The surface covered by this antibody Fv lies on a PaaI family thioesterase from Thermoproteus. It spans several strands, their adjoining loops and part of a helix near the N-terminus, mixing hydrophobic and charged side chains.

Target sequence: MAWESPRQLLSVINKRISESGILSFIGYQVVDLDIGYAEAVFHHDKRLERSGGIIHGGVIVTALDTTMGLAAMAATRGENNVTLELKVNFLEPLDGGLYKVKAKVLRKGLHTVVVDGELLKGQNVLAAKALGTYFIVRT

Starting antibody: VH: QVQLVQSGAEVKKPGASVKVSCKASGYTFKDADIHWVRQAPGQGLEWMGRIEVGDGDTKYAPRLQDRVTMTRDTSTSTVYMELSSLRSEDTAVYYCAREFLATLDYWGQGTTVTVSS VL: DVVMTQSPLSLPVTLGQPASISCKSSQSLVPGKGPSFFNWFQQRPGQSPRRLIYWIYDRASGVPDRFSGSGSGTDFTLKISRVEAEDVGVYYCMQNNPDTGTFGQGTRLEIK

This is the structural model for those sequences.
């Protein structure tokens, strides 16, 4: 794998994503990938709504967790990881359009990666903010 | 800076083929795909197809798929579009455009292809 | 096939007045093909097209803040808050998905 230049892996990563049940249902797609950075998008879809007509918090968490784990994977040259901790603050309701998810590694340790996550709506309005810790799984 | 520089104008007769080149510079060539778009005189933009630069995979507009071929040469950072069995309605300006981050952010200067008897 | 339909096709506007261009797609999401991306392009007379707005909302570098994009589902809008002489040209919407790209017919903006 060419994890030295992670952006070259976008088509491969998106193919794996399209084969996922939950990520495919969300319509999640990675649009940028670099060392310690990942960016993804998904469109508003009525099937993702909670009662009240906004995107379900669980969908927001899924998009953030996936993108943050991918940033961690890019920072560790493709090492698998699992989520140890994820905190999400929901700041604005998601009520239409295209949503952007950005993840940036803050610190890579020997066994863990700390990652910052943001979900944006509209013209870059911050709608959710996350901090997570990912455990590197070596096999 | 990112640049897409296209080959020069062509005059062709009906039934011939044309091959237009698009040389990319200013970025890692395999990081972005190339689209081809044409514009007949006085008309709008028509998407012709896309080539994935990394593996050479192509998608063509259904209306053109029997006549268009797109290829790349990674050693020269160049993409080619070949259109065969030319007709007068293929007279157009042909553009290449880079797709990066799911958008066409840089466009070539255009190549005028004139098909006349 | 995704069809992109613009309206109006011709848009005469008085300098300093607002302008609005609509673009409707025949599909919002295409199952099994991944999400579609929506963009606006500007083509000034005699020039190559240039990117104006990408991902529905985001202004390209060098695009003044009097341009804005909005939309959801199948309905998208480009707005110019105050038209200037340099805005003359043809505006195209485009949808891009893994299989195909599709342009709208274009909207010719002119100063009346």
């Amino acid at each position: 794998m060419a994890w030295e230049s992670p952006r070259q892996l976008l088509s491969v990563i998106n193919k794996r994503i399209s084969e996922s049940g939950i990520l495919s249902f969300i319509g999640y797609q990675v649009v940028d990938l670099d060392i310690g950075y990942a960016e993804a998008v998904f469109h508003h879809d009525k099937r993702l709504e909670r009662s009240g007509g906004i995107i379900h918090g669980g969908v927001i968490v899924t998009a953030l967790d996936t993108t943050m784990g991918l940033a961690a994977m890019a920072a560790t040259r493709g090492e698998n990881n699992v989520t140890l901790e994820l905190k999400v603050n929901f700041l604005e309701p998601l009520d239409g359009g295209l949503y952007k998810v950005k993840a940036k590694v803050l610190r890579k340790g020997l066994h863990t990666v700390v990652v910052d996550g943001e979900l944006l709506k509209g013209q870059n309005v911050l709608a959710a903010k996350a901090l997570g810790t990912y455990f590197i799984v070596r096999t | 800076q990112v640049q897409l520089v296209q080959s020069g104008a062509e005059v062709k007769k009906p039934g011939a083929s044309v091959k237009v080149s698009c040389k990319a510079s200013g970025y890692t060539f395999k990081d972005a795909d190339i689209h081809w778009v044409r514009q007949a005189p006085g008309q709008g933009l028509e998407w012709m197809g896309r080539i994935e630069v990394g593996d050479g995979d192509t998608k063509y507009a259904p209306r053109l798929q029997d006549r268009v071929t797109m290829t790349r040469d990674t050693s020269t950072s160049t993409v080619y579009m070949e259109l065969s069995s030319l007709r007068s309605e293929d007279t157009a300006v042909y553009y290449c455009a880079r797709e990066f981050l799911a958008t066409l952010d840089y466009w070539g200067q255009g190549t005028t292809v004139t098909v006349s008897s | 096939d995704v069809v992109m339909t613009q309206s109006p096709l011709s848009l005469p506007v008085t300098l300093g007045q607002p302008a609005s261009i609509s673009c409707k797609s025949s599909q919002s999401l295409v199952p099994g093909k991944g999400p579609s991306f929506f963009n606006w392009f500007q083509q000034r007379p005699g020039q190559s097209p240039r990117r104006l707005i990408y991902w529905i909302y985001d202004r390209a570098s060098g695009v003044p803040d009097r341009f804005s994009g909005s939309g959801s589902g199948t309905d998208f809008t480009l707005k110019i808050s105050r038209v200037e002489a340099e805005d003359v040209g043809v505006y195209y919407c485009m949808q891009n998905n893994p299989d195909t790209g599709t342009f709208g017919q274009g909207t010719r903006l002119e100063i009346k």

Numbering is sequential along each chain rather than following an antibody scheme. All structures and outcomes here come from computational prediction, not measurement.

At the start, light-chain F37, W55 and Y57 cover a patch around target V31, V41 and L98, and light-chain D58 pairs with target K100. Heavy-chain D31 and F100 meet target R7, while heavy-chain L101 rests against target D32.

## Variant 1: CDR-L1 and CDR-L2

What does light-chain L29V+I56F+Y57R do? It is expected to give a much weaker binder, so the start remains the reference. Originally, L29 grazes target H43 and I56 grazes target L98, while Y57 hydrogen-bonds to the L98 backbone and lies against target L98, G122 and Q123. The variant cannot be placed reliably, and no single change can be blamed.

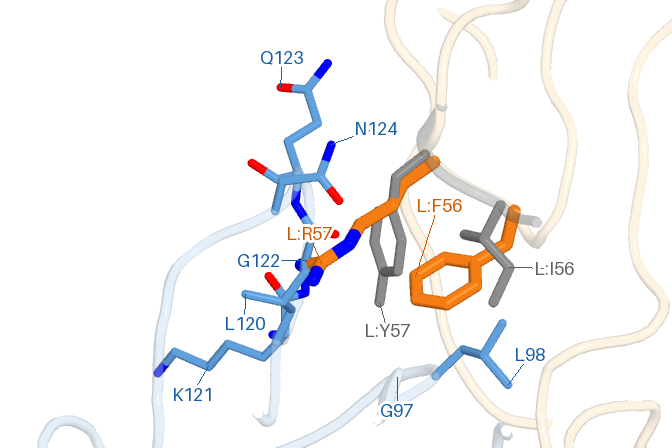
Light-chain Y57R+I56F is overlaid on the reference pose, with old side chains gray, new ones orange and target residues, including L98, G122 and Q123, blue. Throughout, dashed lines are the polar contacts of just the one model drawn; the text goes by what most predictions agree on, which may be fewer bonds.

## Variant 2: Two phenylalanines and a serine

How does light-chain L29F+Y57F+D58S fare? It underperforms badly in silico, with no dependable pose. Besides altering the residue beside target H43, it removes the tyrosine hydroxyl that bonds to the target L98 backbone and the carboxylate that pairs with target K100. Either loss could matter.

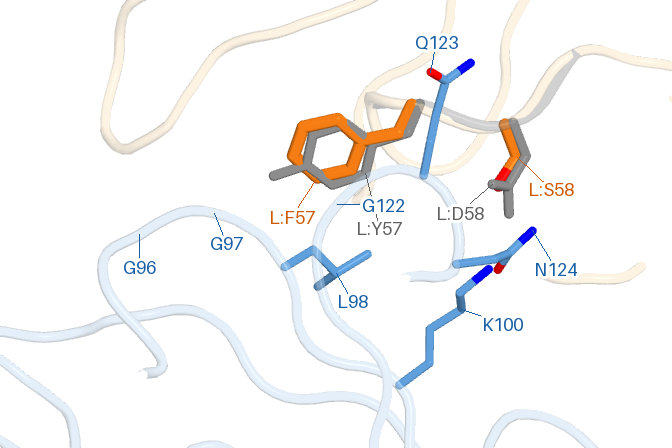
Light-chain Y57F+D58S is overlaid on the reference pose near target L98, K100 and G122.

## Variant 3: A methyl group

What follows from light-chain S36T alone? The change is predicted to be strongly deleterious. S36, in CDR-L1, makes a backbone hydrogen bond to target H43, which threonine could in principle keep. Its branched side chain may crowd the site or bend the loop, but the pose is too uncertain to tell.

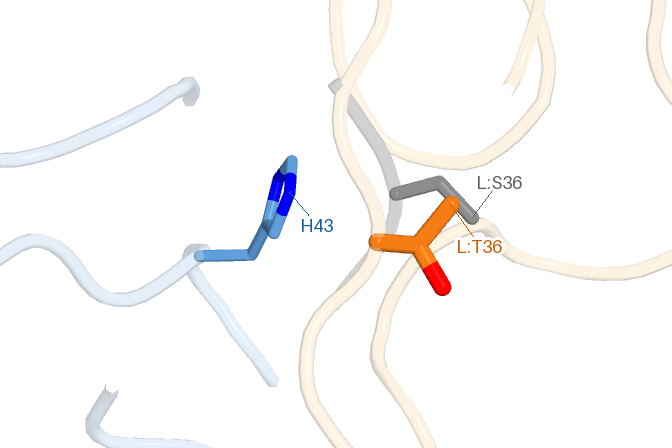
Light-chain S36T is shown beside target H43.

## Variant 4: Exchanging aromatic rings

How does light-chain Y57W compare? A far weaker binder is expected, and its placement is unresolved. Tryptophan is bulkier and lacks the hydroxyl, so it probably cannot reproduce the tyrosine's fit against target L98 and G122.

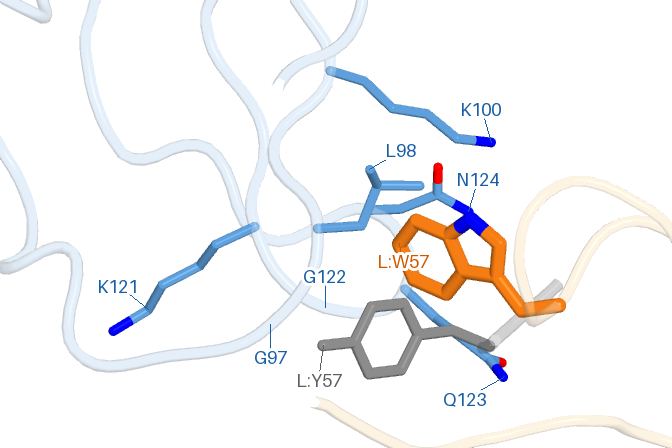
Light-chain Y57W appears with target L98, G122 and Q123.

## Variant 5: A charge in CDR-H3

What happens with heavy-chain L101K? It outperforms the start in silico and becomes the reference. Leucine offers only hydrocarbon to target D32, whereas lysine keeps that contact and adds salt bridges to target D32 and E39. Matching this acidic patch probably explains the gain, even though light-chain S72 loses its hydrogen bond to the target G97 backbone.

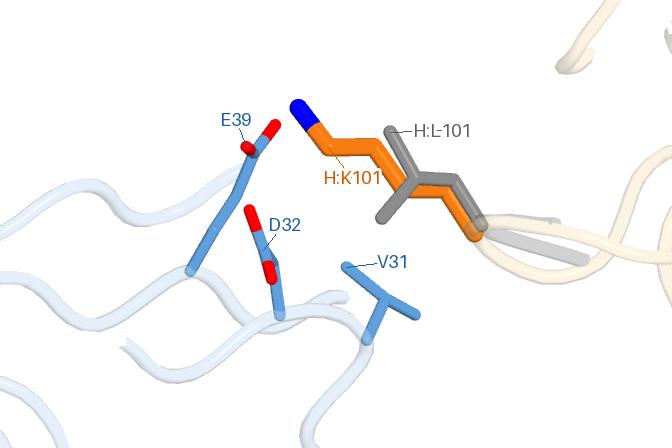
Heavy-chain L101K is shown with target V31, D32 and E39.

## Variant 6: Rings and acids

What comes of heavy-chain D31W+E52H with light-chain W55E? The set is predicted to be highly deleterious and yields no trustworthy pose. In the reference, D31 pairs with target R7 and hydrogen-bonds to Q8, E52 brushes target S11, and W55 covers target V31, E39, L98 and K100. Replacing that broad ring with an acid near E39 is a plausible cause, though not an isolated one.

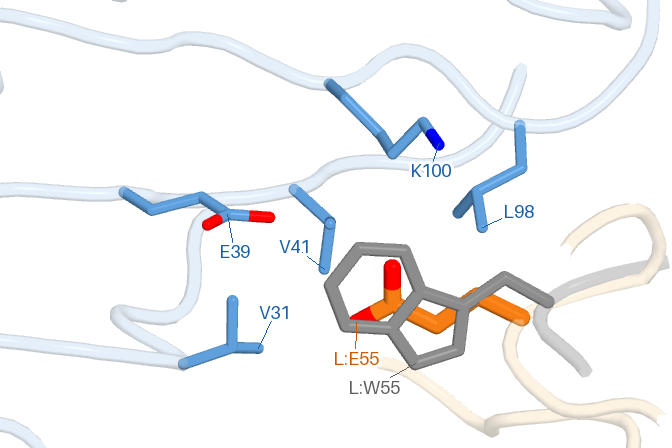
Light-chain W55E is shown among target V31, E39, V41, L98 and K100.

## Variant 7: The first CDR of each chain

Where does heavy-chain T28Q with light-chain V30S+P31K lead? This variant is expected to be a stronger binder, and all three changes carry forward. Like the valine before it, S30 touches target H43 and D45, but it also hydrogen-bonds to D45. Q28 gives up a faint contact with target Q8, and neither P31 nor K31 engages steadily here. A hydroxyl facing an acid may explain the benefit, but the changes are only tested together.

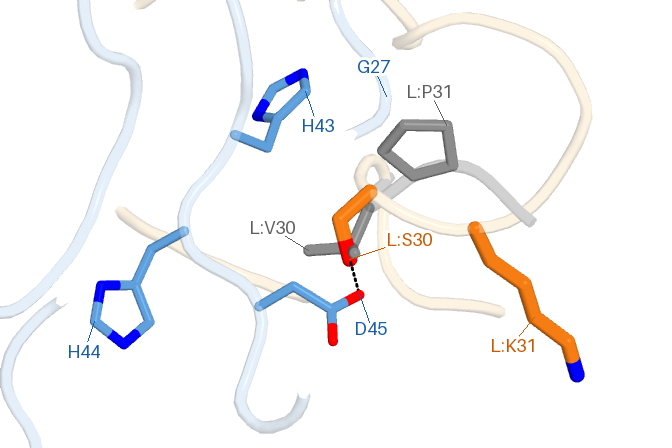
Light-chain V30S+P31K appears near target H43, H44 and D45.

## Variant 8: Two glycines

What is the effect of heavy-chain G54L with light-chain G34P? The pair is predicted to be beneficial and joins the reference. Neither glycine has a lasting contact. Now L54, in CDR-H2, leans on target Q8, and P34 skims target Q29, while light-chain P35 trades packing against Q29 for a backbone hydrogen bond. Added contact and stiffer loops could both contribute.

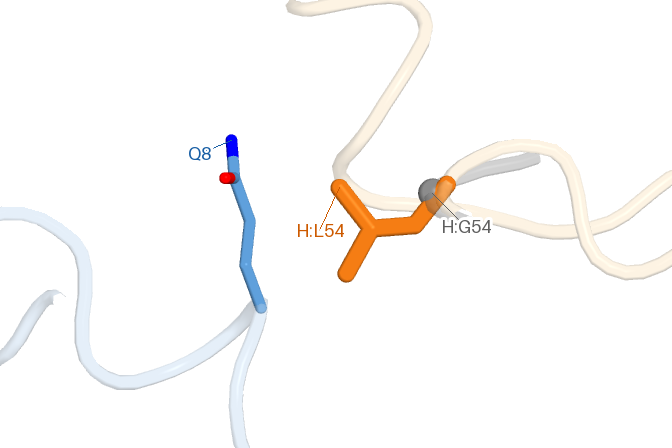
Heavy-chain G54L is shown with target Q8.

## Variant 9: A longer acid

Does heavy-chain D55E make a difference? It is predicted to be neutral and is not kept. Neither acid holds a steady target contact from this CDR-H2 position, which probably explains the indifference.

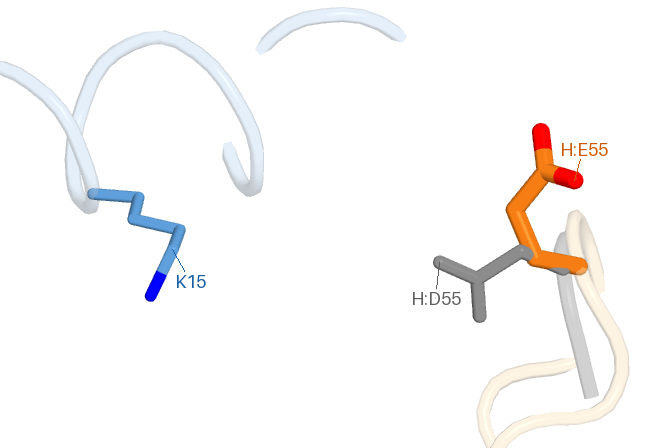
Heavy-chain D55E is drawn with target K15.

## Variant 10: Methionine and leucine

What about heavy-chain D55M with light-chain Y57L? In silico, it underperforms by a wide margin. Heavy-chain position 55 still makes no steady contact. L57 touches target G122 and makes a backbone hydrogen bond to Q123, but lacks the tyrosine's hold on target L98. The bond from light-chain S72 to target G97, present again in the reference, also goes. These losses seem to outweigh gains such as a salt bridge between heavy-chain D31 and target R7.

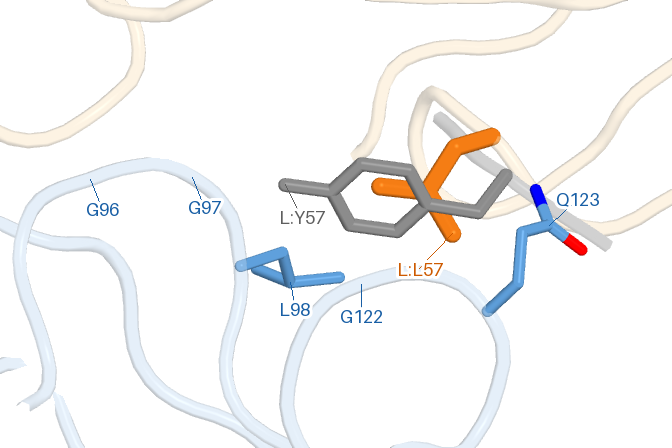
Light-chain Y57L is shown near target L98, G122 and Q123.

## Variant 11: Shifting charges

How does heavy-chain D31N with light-chain S30R+D58Y perform? The prediction is a much weaker binder with no settled pose. In the reference, D31 meets target R7 and Q8, S30 bonds to target D45, and D58 pairs with target K100. Tyrosine cannot keep that salt bridge, and arginine may be too large for the serine's place.

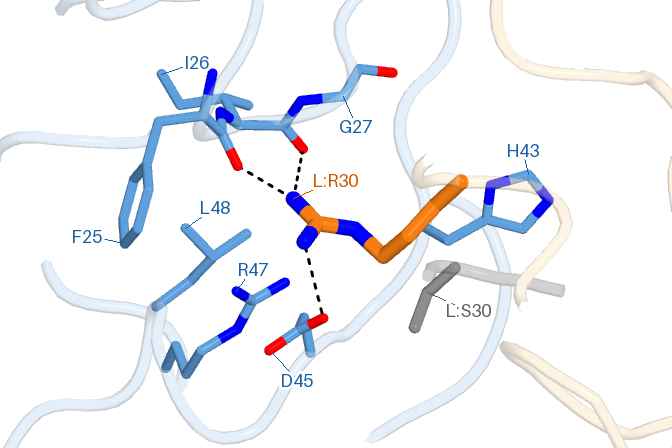
Light-chain S30R appears with target H43, D45 and R47.

## Variant 12: Tyrosine and alanine

What results from light-chain L29Y+Y57A? It is predicted to be severely deleterious. Y29 presses against target H43, which leucine only grazes, but light-chain S30 loses its own contact there. A57 no longer reaches target L98 or G122, and light-chain S72 releases target G97. The new packing apparently cannot make up for these losses.

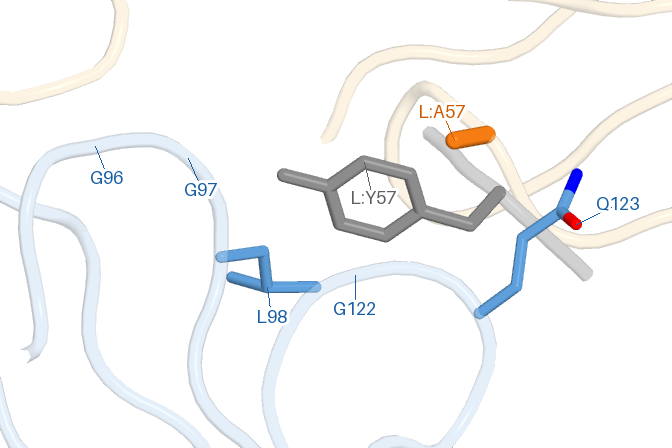
Light-chain Y57A is shown with target G97, L98 and G122.

## Variant 13: Two arginines and a glutamine

How does the design respond to light-chain K31R+Y57R+D58Q? It underperforms heavily in silico, and the pose shifts. In the current reference, K31 forms a salt bridge with target D45; R31 loses it while staying near the like charge of target R47. R57 touches target G97 and L98 and bonds to H43 instead of the L98 backbone. Q58 reduces the salt bridge with target K100 to a hydrogen bond, and heavy-chain K101 loses its bridge to target D32. Poorer charge pairing may thus contribute.

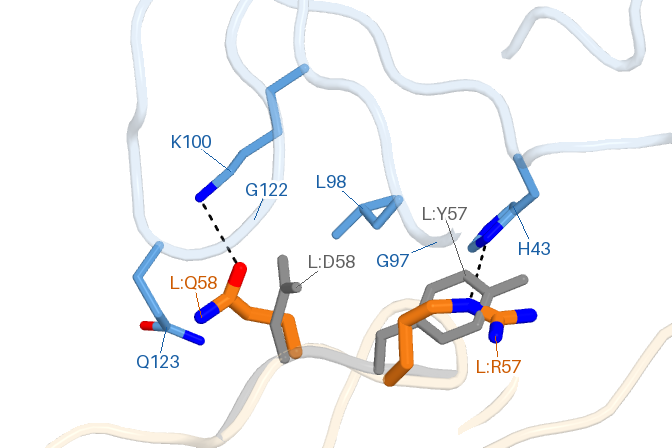
Light-chain Y57R+D58Q is shown near target H43, L98 and K100, with the old binder overlaid on the new pose.

## Variant 14: Facing the helix

What does heavy-chain K30L with light-chain P34Y bring? The pair is predicted to be roughly neutral, so the reference stands. L30 rests on target Q8 as lysine does. Where P34 skims target Q29, Y34 reaches target K15 and S18, and light-chain K33 also meets S18. The contacts do not explain why this brings no gain.

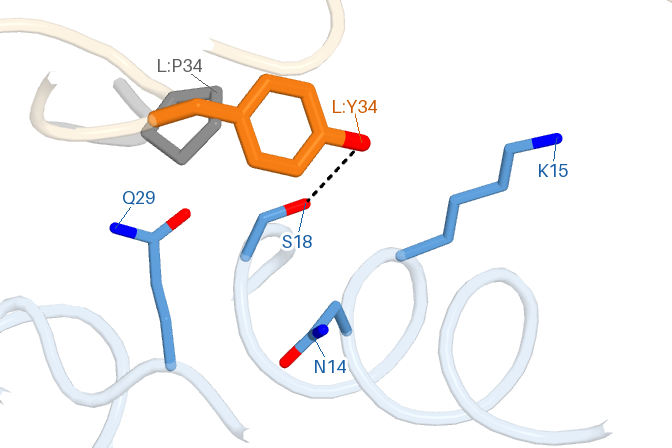
Light-chain P34Y appears with target K15, S18 and Q29.

## Variant 15: Side-chain sizes in the light chain

What is the outcome of light-chain S36Y+I56M+Y57T? It is expected to be a far weaker binder, and no reliable complex emerges. In the reference, S36 bonds to target H43, while I56 and Y57 lie against target L98. Positions 36 and 57 are each sensitive when changed alone, so either could be responsible.

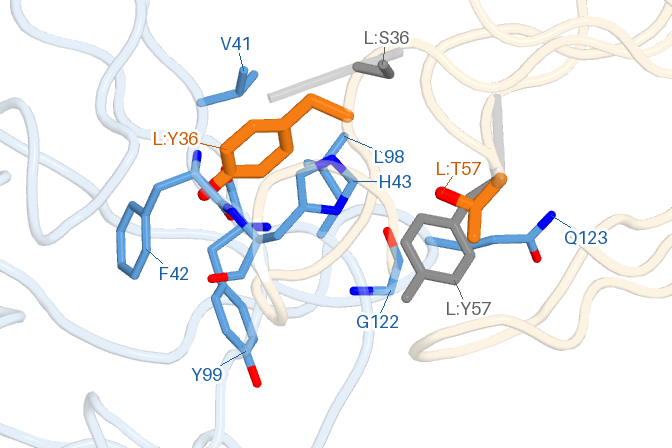
Light-chain Y57T+S36Y is overlaid on the reference pose near target H43, L98 and G122.

## What this target asks of a binder

The best design is variant 8, which carries heavy-chain T28Q+G54L+L101K and light-chain V30S+P31K+G34P. It far outperforms the start in silico, and its interface is predicted with confidence.

Final antibody: VH: QVQLVQSGAEVKKPGASVKVSCKASGYQFKDADIHWVRQAPGQGLEWMGRIEVLDGDTKYAPRLQDRVTMTRDTSTSTVYMELSSLRSEDTAVYYCAREFKATLDYWGQGTTVTVSS VL: DVVMTQSPLSLPVTLGQPASISCKSSQSLSKGKPPSFFNWFQQRPGQSPRRLIYWIYDRASGVPDRFSGSGSGTDFTLKISRVEAEDVGVYYCMQNNPDTGTFGQGTRLEIK

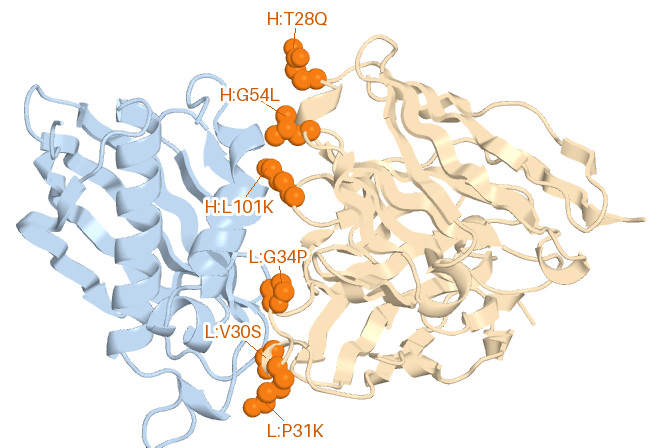
The final complex shows the target in pale blue and the binder in pale orange, with side chains that differ from the start as orange spheres.

The predictions favor an aromatic center, with light-chain F37, W55 and Y57 over target V31, V41 and L98. Tyrosine seems to suit position 57 because it combines packing with a hydrogen bond to the target backbone. Every variant replacing it fares far worse, although only Y57W tests the position alone.

Around that center, they favor complementary polar groups. The clearest case is lysine at heavy-chain 101 beside target D32. Evidence from combined changes also supports an acid at light-chain 58 for target K100, serine and lysine at light-chain 30 and 31 for target D45, and heavy-chain L54 on target Q8 together with light-chain P34. Heavy-chain D31 and F100 continue to cover target R7.

The predictions argue against enlarging light-chain S36, replacing light-chain Y57, or making combined changes that remove light-chain W55 or D58. Lengthening the acid at heavy-chain 55 or reaching toward target K15 and S18 appears tolerated but offers no predicted advantage.